# Substitutions in a nanobody against 4a-hydroxytetrahydrobiopterin dehydratase

The target is 4a-hydroxytetrahydrobiopterin dehydratase from Bacillales, possibly a single domain of it.

Target sequence: MNTLEQQLQKLDGWERHQEQISKTFGFDAYLTGILFVERLAAFAEAVQHHPQITIDHTNVTIVWTTVDEGKLTDKDIHGAHAADNLYQANGQ

Starting nanobody, numbered sequentially rather than by an antibody scheme: QLQLVESGGGLVQAGGSLRLSCTASGSAVFMGWFRQGPGKEREFVAYILVRNGITYYADSVKGRFTISRDNAKNTLYLQMNSLKSEDTAVYYCAALTVRGPEPFVWGKGTRVTVSS

Folding the sequences together gives this model.
């Protein structure tokens, strides 16, 4: 059985602060970051689990937590993987 | 445009098994199965992240359904075991694209009916 800590250790570049995990993604252009946000939002809506998204010029910060439970869950781990997969596919 | 074609739906008795297939015409970041039962909203069933094969399942199907993908055939599968009447639905294949006009693309669906 994989513990939440073991699952977190498999993530690259995600930082944990209490019951949240976050990562900042860098882009070559503002609109490339917007495209990333649009795709991640479509994923989030489809699976009904939404991150906090902050866009600051060409940097996009994604924060996952499970608000209903007040803690991290496997949904947040999978959200982090989805964001990483999307970023890598976007040629970044 | 990415296109998705589902197959494998049908009538099956409770406790039985069925395997759904979905062939994609192009690349996706995420592929998954969703379903819409009679009088219900469309709901998530399972997905797979294409790059690394990580899977995720709705609680209602965990342990009974298995999602998998054949990269060479660009085909997504859903093996459904221990079927229950509440699994009756139209099952839709879906994909998240990296770029293009449609961020999230849906197939036309394949009907699964589980009789008691």
């Amino acid at each position: 059985m994989n513990t939440l800590e073991q699952q977190l250790q498999k993530l690259d570049g995600w930082e944990r602060h209490q019951e949240q995990i976050s990562k900042t993604f860098g882009f070559d252009a503002y609109l490339t970051g917007i495209l990333f946000v649009e795709r991640l939002a479509a994923f989030a809506e489809a699976v009904q689990h939404h991150p906090q998204i902050t866009i600051d010029h060409t940097n996009v910060t994604i924060v996952w937590t499970t608000v209903d439970e007040g803690k991290l869950t496997d949904k947040d781990i999978h959200g982090a993987h989805a964001a990483d997969n999307l970023y890598q596919a976007n040629g970044q | 445009q990415l296109q998705l074609v589902e197959s494998g739906g049908g009538l099956v008795q409770a406790g039985g098994s069925l395997r759904l297939s979905c062939t994609a015409s192009g690349s996706a970041v995420f592929m998954g199965w969703f379903r819409q039962g009679p009088g219900k909203e469309r709901e998530f069933v399972a997905y797979i992240l294409v790059r690394n094969g990580i899977t995720y399942y709705a609680d209602s199907v965990k342990g009974r359904f298995t999602i998998s993908r054949d990269n060479a055939k660009n085909t997504l599968y859903l093996q459904m075991n221990s079927l229950k009447s509440e699994d009756t639905a139209v099952y839709y294949c879906a994909a998240l694209t990296v770029r293009g006009p449609e961020p999230f693309v849906w197939g036309k669906g394949t009907r699964v009916t589980v009789s008691s």

All structures and binding effects here are computed predictions, not experimental measurements.

## P103Q

Would dropping P103Q from the panel mean missing a better binder? No, predicted binding declines, and the starting design remains the reference, the best design so far.

The binder's Pro103 rests against Arg39 and Ala42 on a target helix, whereas glutamine keeps only Ala42. The compact, rigid proline ring probably fits this surface better than a flexible polar chain.

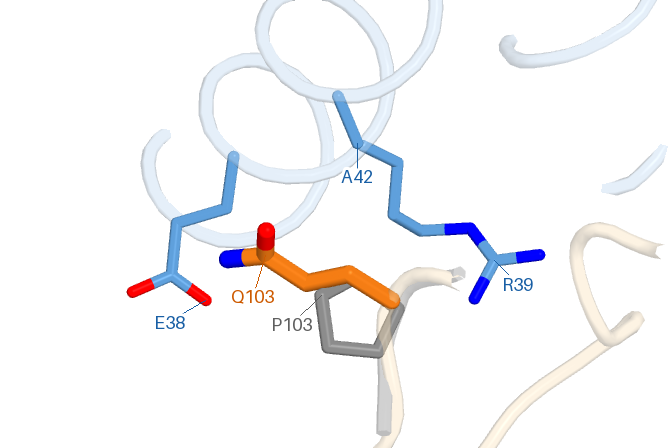
P103Q beside target Glu38, Arg39 and Ala42, with the old side chain gray, the new one orange and target residues blue. In every panel, a dashed line is a polar contact in that particular model; the description keeps to bonds found in a majority of the models.

## Y47K

True or false: Y47K would boost affinity for the target. False; predicted affinity falls sharply.

The binder's Tyr47 lies against target Phe43 and Val47, and with lysine the complex cannot be placed reliably. A charged chain is probably a poor replacement for an aromatic ring on this hydrophobic patch.

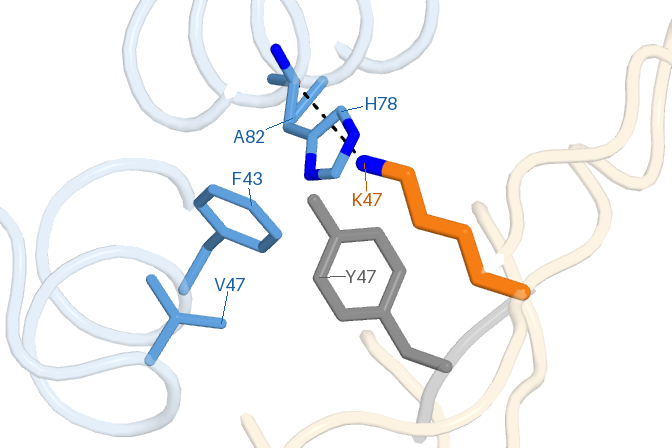
Y47K with target Phe43, Val47, His78 and Ala82.

## A28G, R51N and F104D

Hypothetically, would A28G, R51N and F104D together make binding worse or better? Much worse, by prediction.

Binder position 28 has no stable target contact either way. Arg51 hydrogen-bonds to and leans on target Gln88, while Asn51 bonds to target Asn85 instead. Phe104 covers target Ala42 and Ala46, which aspartate leaves. Losing that nonpolar cover is a plausible cause, but the variant does not separate the substitutions.

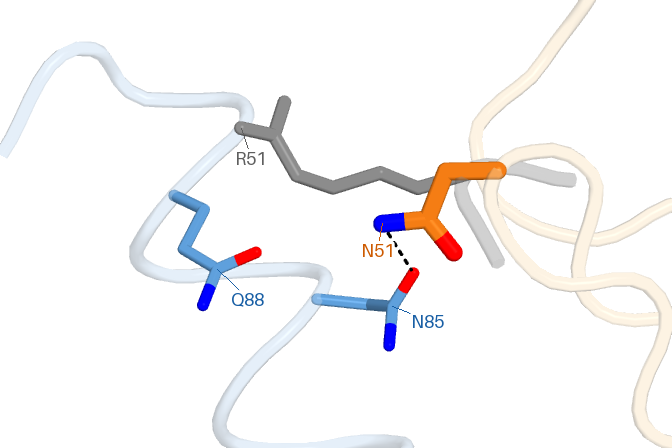
R51N with target Asn85 and Gln88.

## F30M, L49W and G100S

Would skipping the combination of F30M, L49W and G100S mean overlooking a better binder? Yes, it is predicted to bind better and becomes the reference.

The binder's Leu49 touches target His81, Ala82 and Asn85; tryptophan gives up His81 but reaches the hydrophobic Phe43 and Leu86. Met30 keeps target Phe43 and loses Val47, while Ser100 preserves the backbone hydrogen bond to target Arg39. Binder Tyr56 also gains a hydrogen bond to target Asp74. The larger ring may fill the surface better, though this variant alone cannot assign credit.

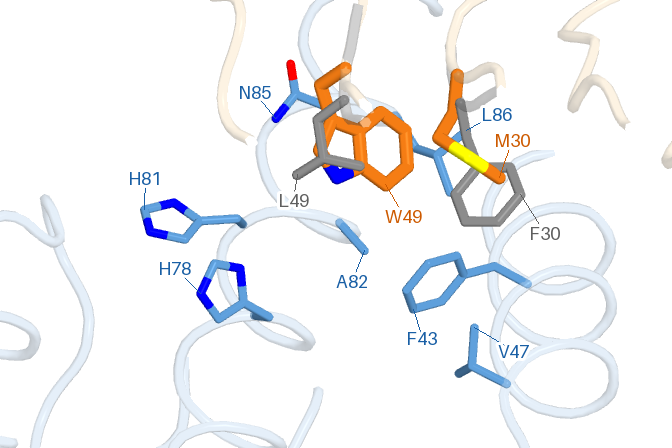
L49W and F30M with target Phe43, Val47, His81, Ala82, Asn85 and Leu86.

## N52D

True or false: N52D would raise affinity. True, modelled affinity goes up, and the substitution is carried forward.

The binder's Asn52 only grazes target Asn85, whereas aspartate hydrogen-bonds to it. A carboxylate is a good acceptor for an amide, which may outweigh the lost hydrogen bond between binder Arg51 and target Gln88.

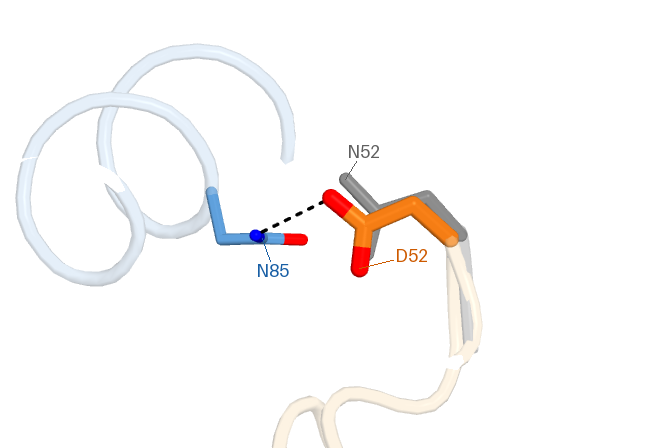
N52D with target Asn85.

## D52L

Would D52L weaken binding or strengthen it? It is predicted to weaken it greatly, so Asp52 stays.

Leucine's side chain cannot hydrogen-bond and merely brushes target His81 and Asn85. Binder Trp49 also loses target Leu86. Although binder Arg51 regains its bond to target Gln88, position 52 seems to need a polar partner for Asn85.

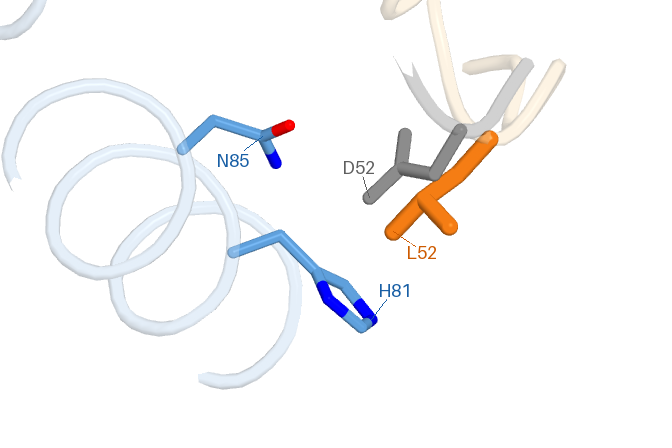
D52L with target His81 and Asn85.

## A28G

If A28G alone is left off the panel, is a better binder missed? Yes, computed binding improves, and Gly28 joins the reference.

Neither alanine nor glycine holds a lasting contact with the target, and binder Val98 loses its backbone hydrogen bond to target Arg39. The contacts do not explain this gain.

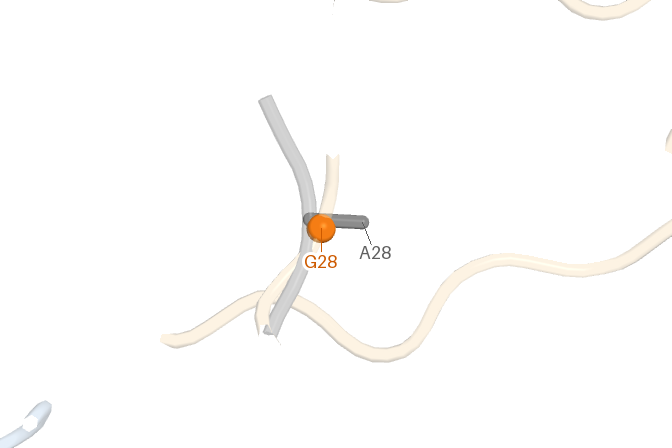
A28G, with no target residue near enough to draw.

## W49L

True or false: reverting with W49L would tighten binding. False; predicted affinity goes down.

Leucine regains target His81 but no longer reaches Phe43 or Leu86, and binder Tyr56 loses its hydrogen bond to target Asp74. This variant isolates position 49, supporting the inference that tryptophan helps by spanning the hydrophobic surface.

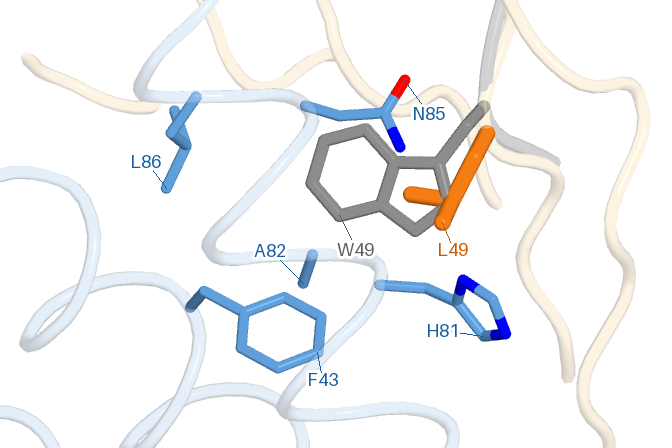
W49L with target Phe43, His81, Ala82, Asn85 and Leu86.

## T97K

Hypothetically, would T97K make this a worse binder or a better one? Neither; predicted binding is about the same, and the reference keeps Thr97.

Both residues hydrogen-bond to target Arg39 through the backbone, which may explain the tolerance. Elsewhere, binder Val98 and Ser100 gain hydrogen bonds to Arg39 while binder Leu96 loses target Leu86, with no evident net benefit.

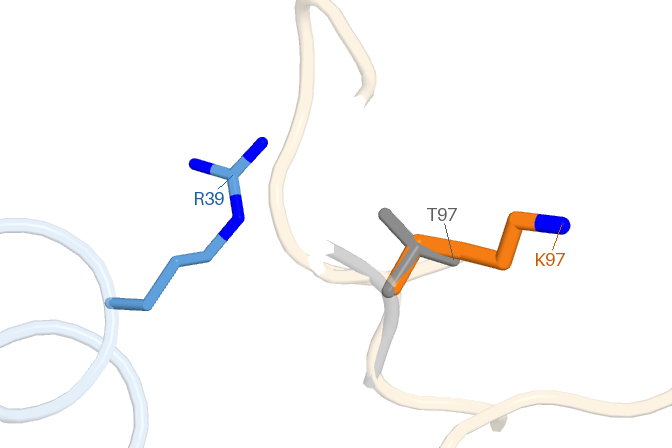
T97K with target Arg39.

## R51D, L96V and E102Q

Would discarding the variant with R51D, L96V and E102Q mean losing a better binder? No, modelled binding declines steeply.

Binder Arg51 hydrogen-bonds to target Asn85 and lies along Gln88; the shorter aspartate does neither. Val96 only skims target Arg39 and Leu86, and position 102 stays at the fringe of Arg39. Binder Asp52 and Tyr56 also lose their hydrogen bonds to the target. With so much shifting, no single substitution can be blamed.

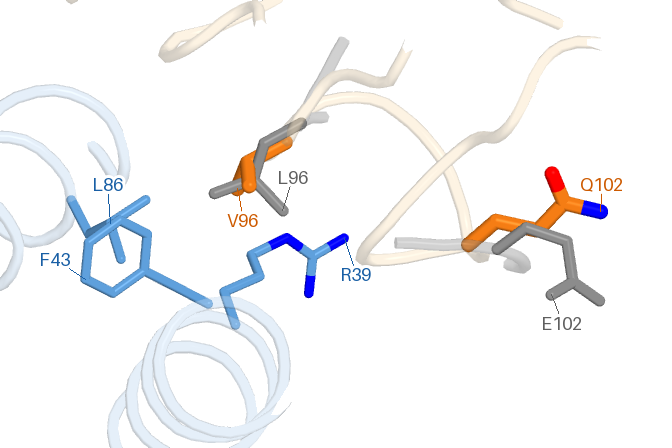
L96V and E102Q with target Arg39, Phe43 and Leu86.

## M30Y, E102Q and P103Q

True or false: M30Y, E102Q and P103Q together would boost affinity. False; expected affinity is far lower.

In the reference, Met30 meets target Phe43, Glu102 grazes Arg39, and Pro103 sits on Arg39 and Ala42. The variant yields no trustworthy bound arrangement for comparison. P103Q is unfavorable in the starting design and may contribute here too.

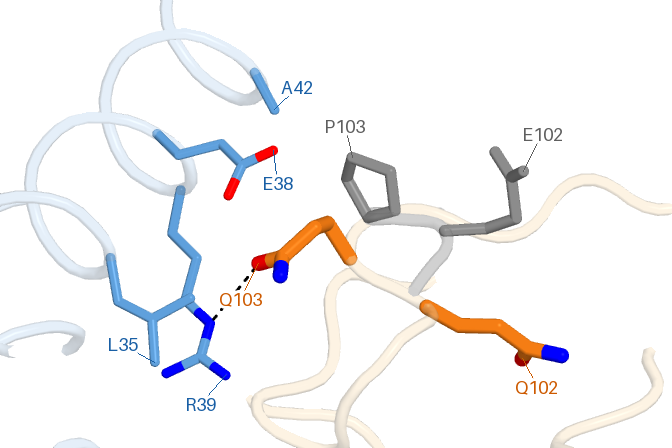
P103Q and E102Q with target Leu35, Glu38, Arg39 and Ala42.

## L96V

Would L96V by itself make binding worse or better? Far worse, according to the prediction.

The binder's Leu96 contacts target Leu86, while valine meets Arg39 instead, and binder Tyr56 slips off target Lys75. Valine is shorter and branches nearer the backbone, so it probably cannot fill the same hydrophobic space. This substitution could by itself account for the decline seen alongside R51D and E102Q.

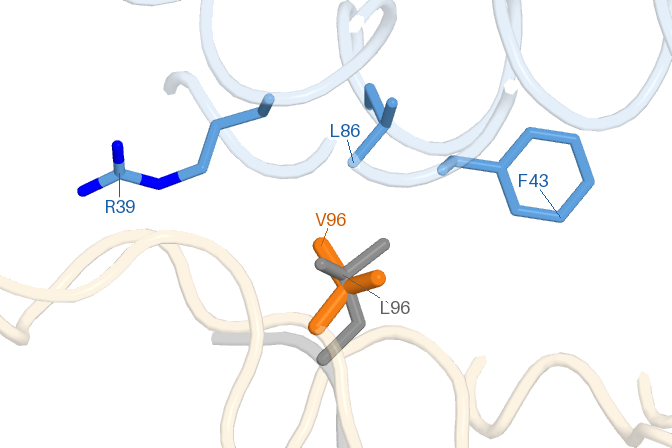
L96V with target Arg39, Phe43 and Leu86.

## W49F, Y56W and L96F

Would omitting the combination of W49F, Y56W and L96F mean missing a better binder? No, it is predicted to bind much less well.

Binder Phe49 loses target Phe43 and Leu86 and picks up His81. Trp56 keeps target Lys75 and His78 and adds Val47, but lacks tyrosine's hydrogen bond to Asp74. Phe96 retains target Leu86 and adds Arg39 and Phe43. The new contacts apparently do not compensate, though individual effects are unresolved.

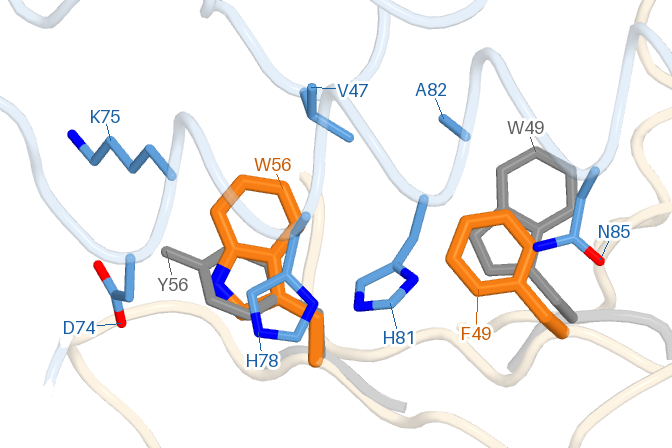
W49F and Y56W with target Val47, Asp74, Lys75, His78, His81, Ala82 and Asn85.

## W49F

True or false: W49F alone would increase affinity. False; computed affinity drops, and Trp49 stays.

Phenylalanine keeps target Phe43, Ala82 and Asn85 but trades Leu86 for His81. Leucine also misses Leu86, suggesting that tryptophan's reach matters more than aromatic character alone.

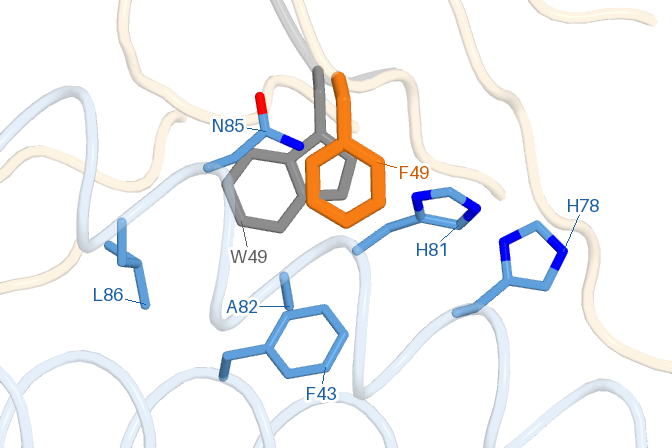
W49F with target Phe43, His78, His81, Ala82, Asn85 and Leu86.

## T97E

Hypothetically, would T97E hurt binding or help it? Neither; predicted binding stays about level, and the reference is unchanged.

Glutamate retains the backbone hydrogen bond to target Arg39 without forming a salt bridge. Since either charge is tolerated, this binder side chain probably contributes little.

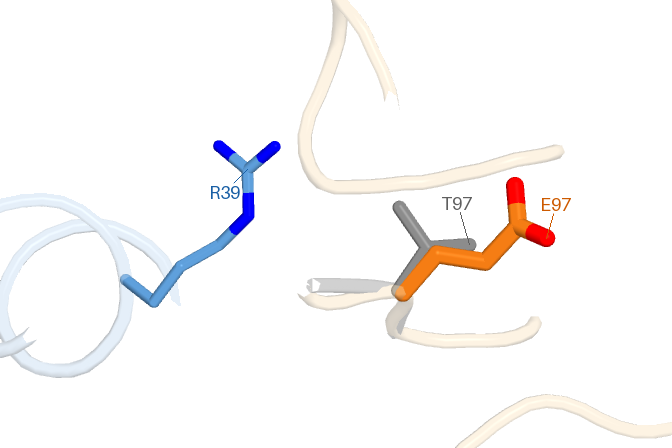
T97E with target Arg39.

## Y47K in the current reference

Would passing over Y47K in this background mean missing a better binder? No, predicted binding again falls sharply.

Binder Tyr47 still covers target Phe43 and Val47 in the reference, and the lysine variant again has no dependable placement. The accumulated substitutions apparently do not make up for losing that ring.

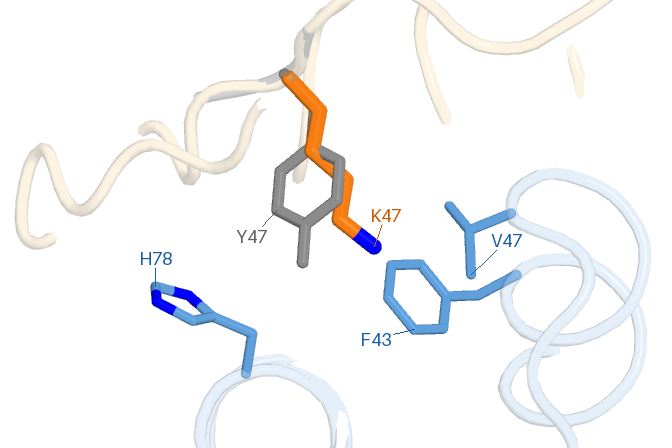
Y47K laid onto the reference's pose, with target Phe43, Val47 and His78.

## What the target wants from a binder

The best design carries A28G, F30M, L49W, N52D and G100S. It is predicted to bind far better than the start, with a confidently modelled interface.

Final sequence: QLQLVESGGGLVQAGGSLRLSCTASGSGVMMGWFRQGPGKEREFVAYIWVRDGITYYADSVKGRFTISRDNAKNTLYLQMNSLKSEDTAVYYCAALTVRSPEPFVWGKGTRVTVSS

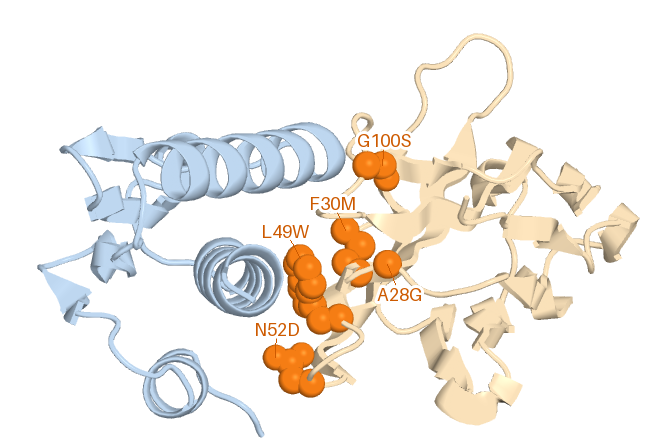
The final complex, with the target pale blue, the binder pale orange and side chains that differ from the start as orange spheres.

The predictions favor well-fitted hydrophobic cover for the target's helices: binder Tyr47 on Phe43 and Val47, Trp49 spanning Phe43 and Leu86, Leu96 reaching Leu86, and Pro103 against Arg39 and Ala42. Phe104 over target Ala42 and Ala46 probably belongs here too, although it is changed only in combination.

Among polar contacts, they favor aspartate at binder position 52 to hydrogen-bond with target Asn85 and, less certainly, keeping Arg51 beside Asn85 and Gln88 and Tyr56 bonded to Asp74. Glycine is preferred at position 28 for reasons the contacts leave open, position 97 accepts either charge, and Met30 and Ser100 have no individually established benefit.

The predictions argue against lysine at binder position 47, smaller side chains at 49 or 96, leucine at 52 and glutamine at 103. Even a conservative substitution can be costly when it shortens a side chain's reach.